The starting design was a nanobody seated against a DUF4406 domain-containing protein, mainly through its third binding loop, CDR3.

Target sequence: MPVYVSGPMSKRKDYNFPKFHAVAAELRAQGKEVVNPAELAHNDDLTKDWSFYVREDLRAMLDCDEIVLLPGWRGSKGARLELRVAKALGMRVTEWA

Starting nanobody: EVQLVESGGGLVQPGGSLRLSCAASGFTLSDYAMSWVRQAPGKGLEWIGTIYVEGYTKYNPSLKSLVTISRDNSKNTLYLQMNSLRAEDTATYYCAAEEDYGTPYRRYYMDYWGQGTTVTVSS

Structure prediction before any mutation:
């Protein structure tokens, strides 16, 4: 079952997309299936309200069995929300060093 | 309770230097993007610069040569160093913290503000 990558985006250089992509690539190289929110189609339009992105990200997360938390997640409202949902769903929690 | 408290303001002569401090409590400053913003009397807010979690800084291009933002994580404190001060740098200086939203959502939105410290540049 897929791993979901969670972490800060909105207040980082380049939306932190390079970090999401790098971590996703490494997880895939380990043989894992990865849901990387930086790859989702909703990123074609970067002007939407927060709830638009949250809805799409949560949909993608529902079939995952692990959440990987990127550095800085504690300062991210979205990452904290996703962690709360992940815990409610019984997902494994891993902090990326 | 989240608090940001600025200090170090006061009267300074033109050409002088001043370092402002912003003590954070109720959260770990290094987990947030931290900014300095100023407001001259009768003017709107002017963004000075931001230090991001990874330590990268970005400055208002018109102020870049005059200011340096730094932090001391062991003291949970943000700093603004200002050099070559001019009368037009007279303002109330605020530190502010930004929540990250974990998505591409990006609107200018400071979630926590200090009360400000006043800098007066005058002979």
């Amino acid at each position: 079952m897929p791993v979901y990558v969670s972490g800060p985006m909105s207040k980082r250089k380049d939306y932190n997309f390079p970090k999401f992509h790098a971590v996703a690539a490494e997880l895939r190289a380990q043989g894992k299936e990865v849901v990387n929110p930086a790859e989702l189609a909703h990123n074609d339009d970067l002007t939407k309200d927060w709830s638009f992105y949250v809805r799409e990200d949560l949909r993608a997360m529902l079939d995952c069995d692990e959440i990987v938390l990127l550095p800085g997640w504690r300062g991210s409202k979205g990452a904290r929300l996703e962690l709360r949902v992940a815990k409610a769903l019984g997902m494994r929690v891993t902090e990326w060093a | 309770e989240v608090q940001l408290v600025e200090s170090g303001g006061g009267l300074v002569q033109p050409g002088g230097s001043l370092r402002l401090s912003c003590a954070a409590s109720g959260f770990t400053l290094s987990d947030y993007a931290m900014s300095w913003v100023r407001q001259a009397p009768g003017k709107g807010l002017e963004w000075i610069g931001t230090i991001y979690v990874e330590g990268y800084t970005k400055y208002n291009p018109s102020l870049k040569s005059l200011v340096t933002i730094s932090r001391d994580n062991s003291k949970n404190t943000l700093y603004l160093q200002m050099n070559s001060l001019r009368a037009e740098d007279t303002a109330t200086y605020y530190c502010a913290a930004e929540e990250d939203y974990g998505t591409p959502y990006r609107r200018y939105y400071m979630d926590y503000w200090g009360q400000g410290t006043t800098v007066t540049v005058s002979s």

Residues are numbered sequentially along each chain, not by an antibody scheme. The binder's Asp100 hydrogen-bonded to the target loops around Ser10 and Ser76, Tyr101 and Tyr105 lay against target Trp50, and acidic side chains paired with target Lys11, Arg12 and Arg80. All structures and binding effects here were computed, not measured.

## Trial 1: positions 52, 104 and 105

For asparagine in place of both Tyr52 and Pro104, with arginine in place of Tyr105, the computation gave much weaker binding. No reliable pose emerged. Pro104 had nestled against target Met9, Tyr15, Phe17 and Leu46, a hydrophobic patch probably ill suited to a polar amide.

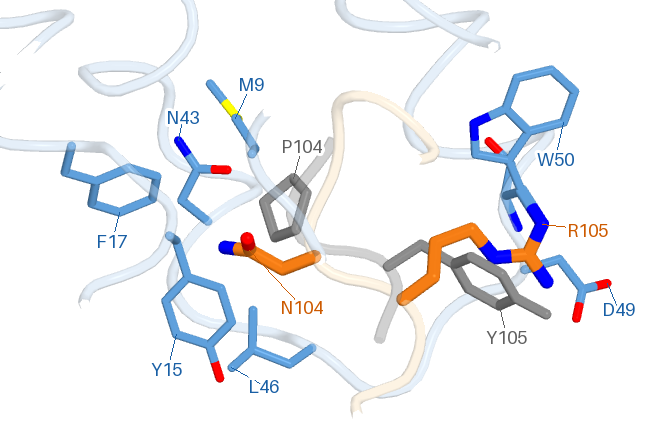
Asn104 and Arg105 with target Tyr15, Phe17 and Trp50, showing old side chains in gray, new ones in orange and target residues in blue. Each close-up shows one of several predicted models, with close polar atoms joined by dashes; the text goes by what most predictions agree on, which may be fewer bonds.

## Trial 2: positions 52, 99, 103 and 105

With leucine in place of Tyr52, valine of Glu99, tyrosine of Thr103 and proline of Tyr105, predicted engagement waned sharply. The variant could not be placed with confidence. Valine could not keep Glu99's salt bridge to target Arg80, and proline may have distorted CDR3.

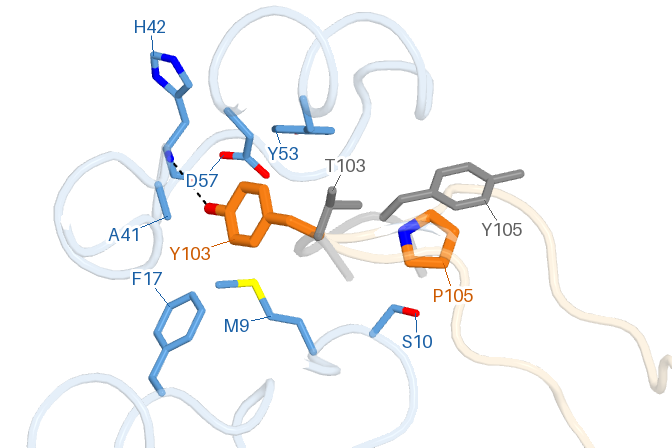
The binder's Tyr103 and Pro105 with target Met9, Ser10 and Tyr53.

## Trial 3: positions 52, 53 and 109

Per the model, arginine in place of Tyr52, aspartate of Val53 and glycine of Tyr109 probably boosted affinity. In CDR2, Val53 had merely rested against target Arg12, whereas aspartate formed a salt bridge with it. Positions 52 and 109 only grazed the target before and after, making the charge pair a plausible, though unisolated, cause. This variant became the parent.

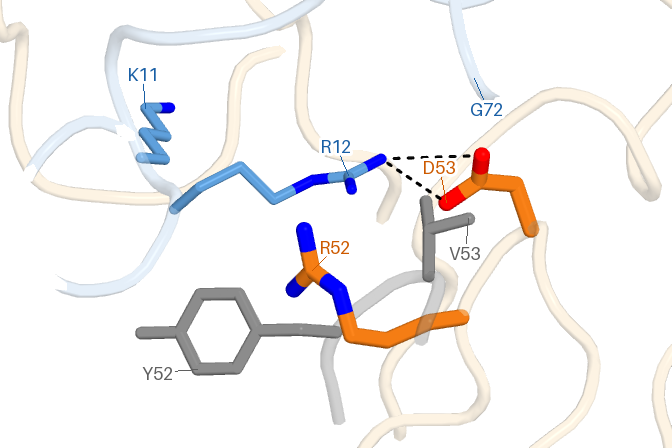
The binder's Asp53 and Arg52 with target Lys11 and Arg12.

## Trial 4: positions 104, 106, 107 and 108

With isoleucine in place of Pro104, tyrosine of Arg106, glutamate of Arg107 and phenylalanine of Tyr108, modelled binding improved. Isoleucine traded target Met9 for Asn43, perhaps filling the hydrophobic patch better. Positions 106 and 107 lost their hydrogen bonds, Tyr106 leaned on target Lys11, and position 108 still made no lasting contact. All four replacements entered the parent.

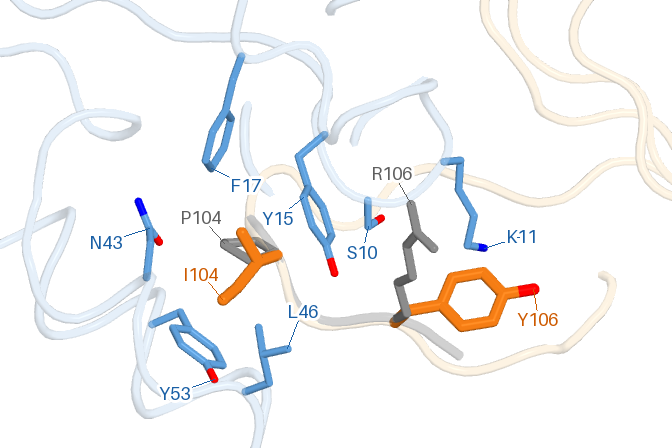
The binder's Ile104 and Tyr106 with target Lys11, Phe17 and Asn43.

## Trial 5: positions 99, 103 and 105

Set against the parent, a variant with aspartate in place of Glu99, serine of Thr103 and arginine of Tyr105 showed far inferior predicted binding. The salt bridge to target Arg80 survived, and new hydrogen bonds appeared. These may not have repaid the loss of threonine's methyl group and tyrosine's ring beside target Trp50 and Tyr53.

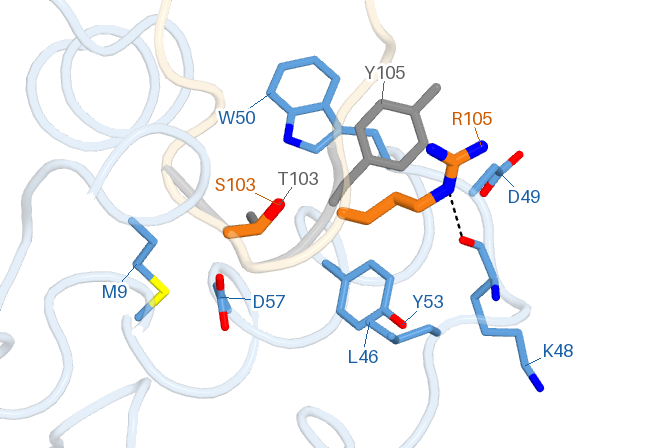
The binder's Arg105 and Ser103 with target Lys48, Trp50 and Tyr53.

## Trial 6: four tyrosines

With phenylalanine in place of Tyr32, arginine of Tyr56, glutamine of Tyr101 and lysine of Tyr105, the nanobody was expected to bind more loosely. Position 56 lost contact with target Lys13, while Gln101 kept the backbone hydrogen bonds. Gln101 and Lys105 still touched target Trp50, but flexible polar chains probably suited it less than rings.

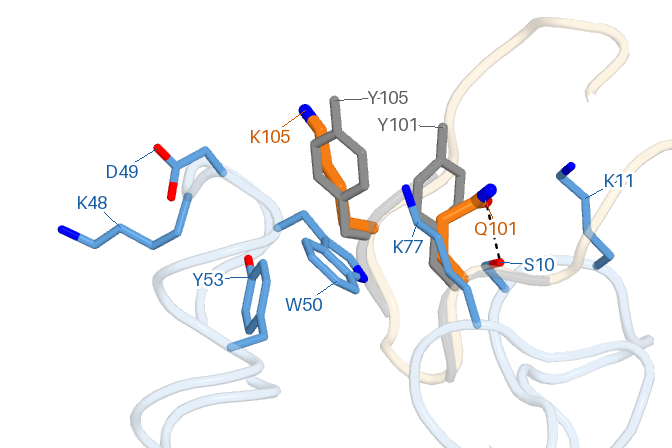
The binder's Gln101 and Lys105 with target Ser10, Trp50 and Lys77.

## Trial 7: positions 53, 56, 102 and 104

For tryptophan in place of Asp53, lysine of Tyr56, histidine of Gly102 and glycine of Ile104, computed binding was much weaker. The pose was uncertain, but the charge facing target Arg12 was gone, as was the side chain covering the hydrophobic patch.

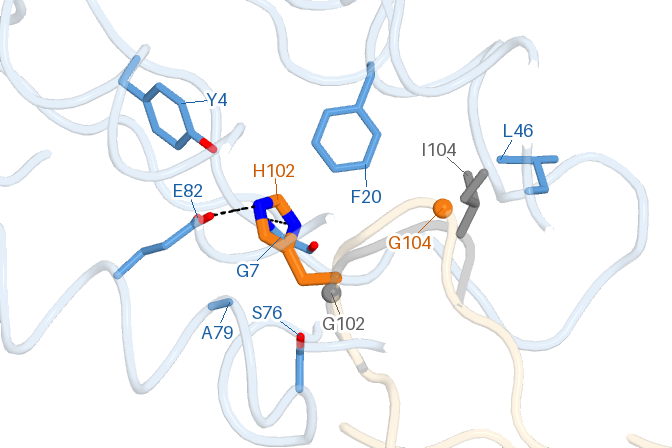
The binder's His102 and Gly104 with target Gly7, Leu46 and Ser76.

## Trial 8: positions 31, 32, 104 and 105

With leucine in place of Asp31, glycine of Tyr32, tryptophan of Ile104 and histidine of Tyr105, predicted engagement fell steeply. No dependable structure resulted. In the parent, the two CDR1 residues had touched target Gly72 and Gly75. Those contacts may have been disturbed, or tryptophan may have been too bulky for isoleucine's site.

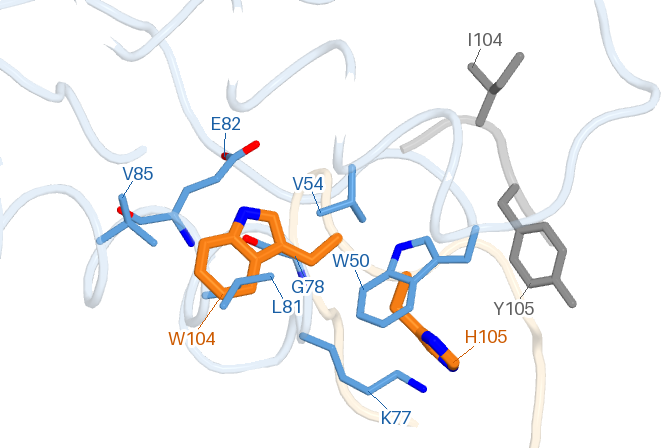
Trp104 and His105, laid onto the parent's pose, with target Trp50, Val54 and Leu81.

## Trial 9: positions 103 to 106

Per the model, serine in place of Thr103, proline of Ile104 and arginine of both Tyr105 and Tyr106 probably lowered affinity greatly. The complex was left unresolved. Pro104 and Arg106 had been accommodated in the starting design, so suspicion fell more on positions 103 and 105, which had lain against target Trp50 and Tyr53.

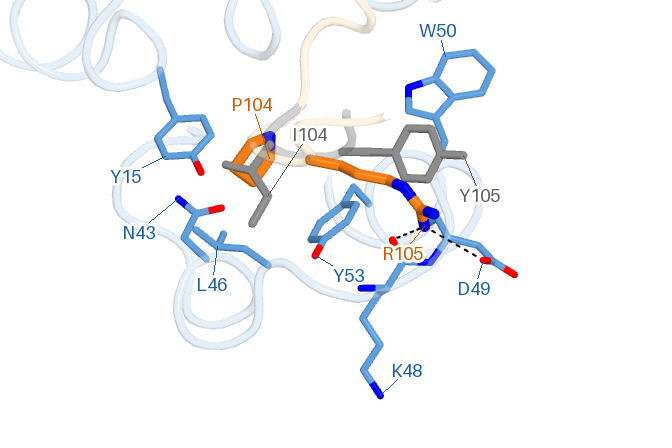
The binder's Pro104 and Arg105 with target Leu46, Trp50 and Tyr53.

## Trial 10: positions 98, 99 and 106

With isoleucine in place of Glu98, arginine of Glu99 and tryptophan of Tyr106, modelled binding suffered badly. The glutamates had formed salt bridges with target Lys11 and Arg80. Removing one charge and reversing the other probably mismatched this basic surface, though no trustworthy pose confirmed it.

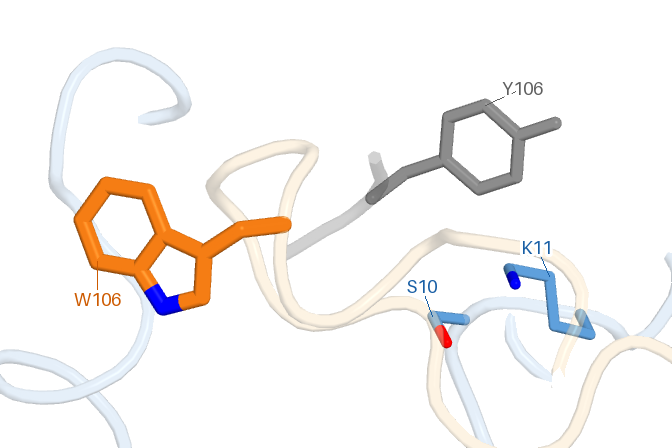
Trp106, laid onto the parent's pose, with target Ser10 and Lys11.

## Trial 11: positions 99, 102 and 104

Compared with the parent, a variant with methionine in place of both Glu99 and Ile104, and phenylalanine of Gly102, had far inferior computed binding. Its placement was unclear. Gly102's backbone had hydrogen-bonded to target Ser76, a close approach that a ring might obstruct, and methionine offered target Arg80 no charge.

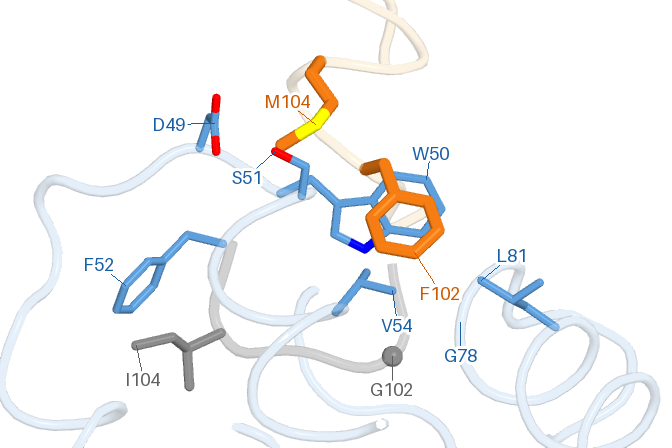
Met104 and Phe102, laid onto the parent's pose, with target Trp50, Phe52 and Val54.

## Trial 12: positions 31, 52 and 100

After receiving histidine in place of Asp31, aspartate of Arg52 and tryptophan of Asp100, the nanobody was predicted to bind far more loosely. It found no convincing pose. Asp100 had hydrogen-bonded to the target backbone from Met9 to Lys11 and to the Ser10 and Ser76 side chains, a network that a bulky indole was unlikely to reproduce.

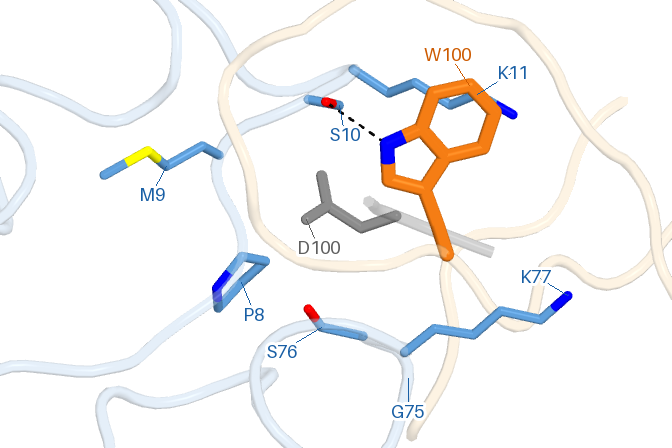
The binder's Trp100 with target Met9, Ser10, Lys11 and Ser76.

## Trial 13: positions 101, 104 and 105

For phenylalanine in place of Tyr101 and proline of both Ile104 and Tyr105, the calculation returned much weaker binding. Without a reliable structure, the cause stayed open. Consecutive prolines may have strained CDR3, and position 105 no longer offered an aromatic ring to target Trp50 and Tyr53.

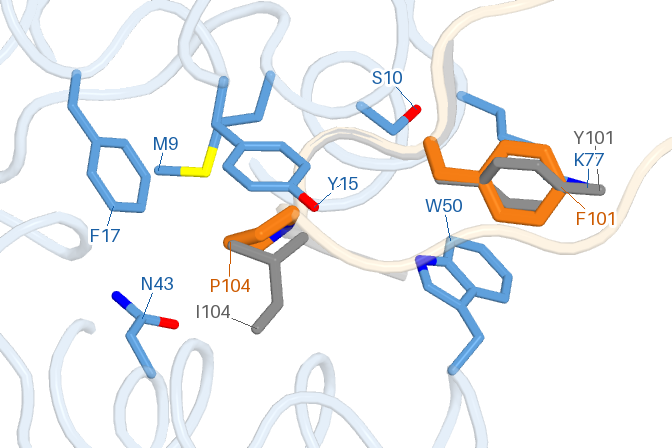
The binder's Phe101 and Pro104 with target Ser10, Phe17 and Trp50.

## Trial 14: positions 104 to 106

With proline in place of Ile104, serine of Tyr105 and arginine of Tyr106, predicted engagement waned greatly. Position 104 lost target Phe17 and Asn43, and position 105 lost target Asp49, which now lay near the binder's like-charged Glu107. Reduced packing and repulsion probably outweighed Arg106's new hydrogen bond to target Tyr15.

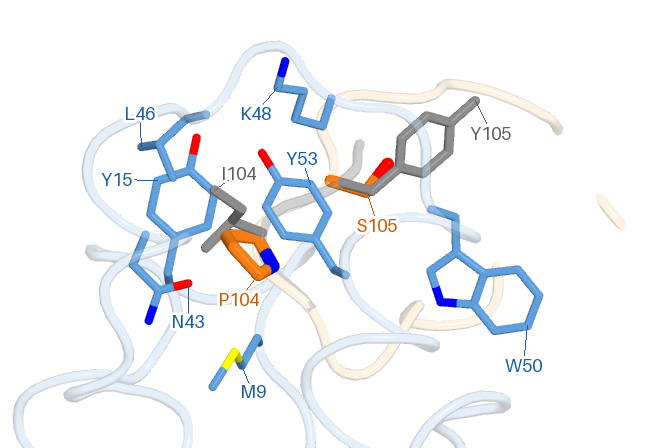
The binder's Pro104 and Ser105 with target Tyr15, Trp50 and Tyr53.

## Trial 15: positions 33, 55 and 106

Per the model, proline in place of Ala33, aspartate of Gly55 and arginine of Tyr106 probably raised affinity. Where tyrosine had leaned on target Lys11, arginine hydrogen-bonded to the backbone of target Ser10 and Arg12 and lay against Tyr15. This may explain the gain, although Pro33 and Asp55, with little or no target contact, could have acted indirectly. The variant became the parent.

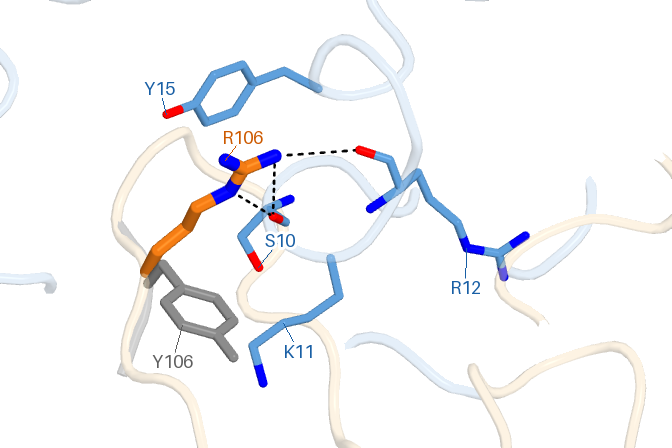
The binder's Arg106 with target Ser10, Arg12 and Tyr15.

## Trial 16: positions 32, 52 and 107

With histidine in place of Tyr32, glycine of Arg52 and aspartate of Glu107, computed binding suffered heavily. His32 still touched target Gly75, but the hydrogen bonds that positions 52 and 107 had made to target Lys11 in this parent disappeared. The binder's Asp31 and Tyr56 also lost contacts, suggesting that CDR1 and CDR2 had loosened.

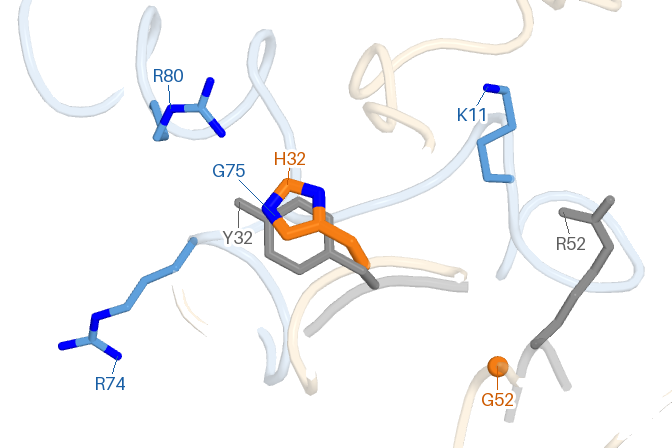
The binder's His32 and Gly52 with target Lys11 and Gly75.

## Trial 17: positions 30, 31 and 53

Beside the parent, a variant with glutamine in place of Ser30, serine of Asp31 and tyrosine of Asp53 was far inferior in predicted binding. Target Arg12 lost its salt bridge to position 53, its hydrogen bond to position 31 and a glancing contact with position 30. The new tyrosine met target Pro71 instead, apparently a poor exchange.

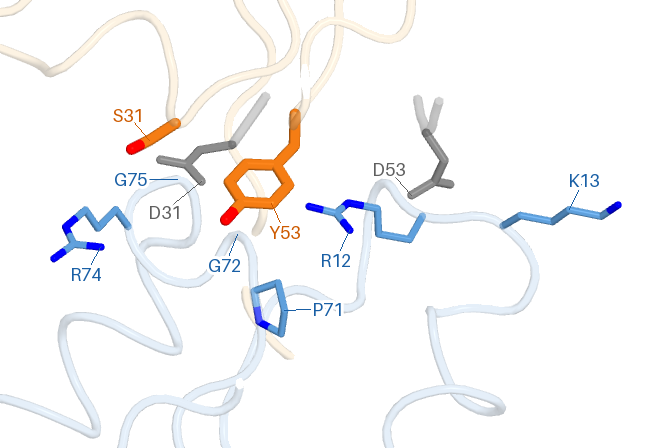
The binder's Ser31 and Tyr53 with target Arg12, Pro71 and Arg74.

## Trial 18: positions 99, 103, 104 and 106

After taking aspartate in place of Glu99, glutamate of Thr103, phenylalanine of Ile104 and serine of Arg106, the nanobody was expected to bind much more loosely. No clear pose was obtained. Serine was probably too short to keep arginine's hydrogen bonds, and a charge at 103 may have sat poorly beside target Trp50 and Tyr53.

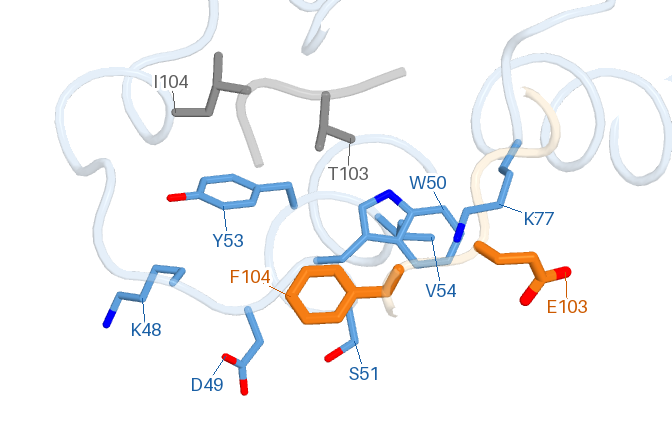
Phe104 and Glu103, laid onto the parent's pose, with target Asp49, Trp50 and Tyr53.

## The resulting design

The best design came from trial 15, building on trials 3 and 4, and was predicted to bind far better than the start. It carried Pro33, Arg52, Asp53, Asp55, Ile104, Glu107, Phe108 and Gly109, with the original Arg106 restored.

Final nanobody: EVQLVESGGGLVQPGGSLRLSCAASGFTLSDYPMSWVRQAPGKGLEWIGTIRDEDYTKYNPSLKSLVTISRDNSKNTLYLQMNSLRAEDTATYYCAAEEDYGTIYREFGMDYWGQGTTVTVSS

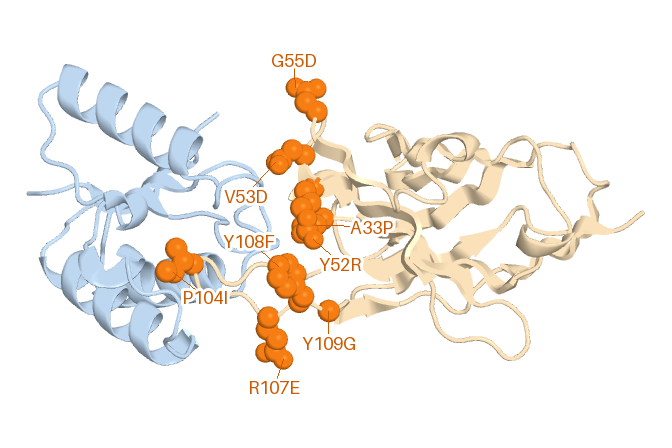
The final complex, with the target pale blue, the binder pale orange and side chains differing from the start as orange spheres.

Because replacements always came in groups, each position's preference is an inference. The predictions favored acidic binder residues facing the target's basic ones: Asp53 with Arg12, Glu98 with Lys11 and Glu99 with Arg80. They also favored a compact carboxylate at 100 for hydrogen bonding, and long arginines at 52 and 106 to reach the target's backbone, though tyrosine was tolerated at 106. Around target Trp50, they favored tyrosines at 101 and 105 and threonine at 103, with a medium-sized hydrophobic residue such as isoleucine at 104 for the neighboring patch.

The predictions argued against bulk at 100 or 102, against removing the paired acids, and against giving up Tyr105. Every variant that replaced this tyrosine fared worse, even when it gained hydrogen bonds.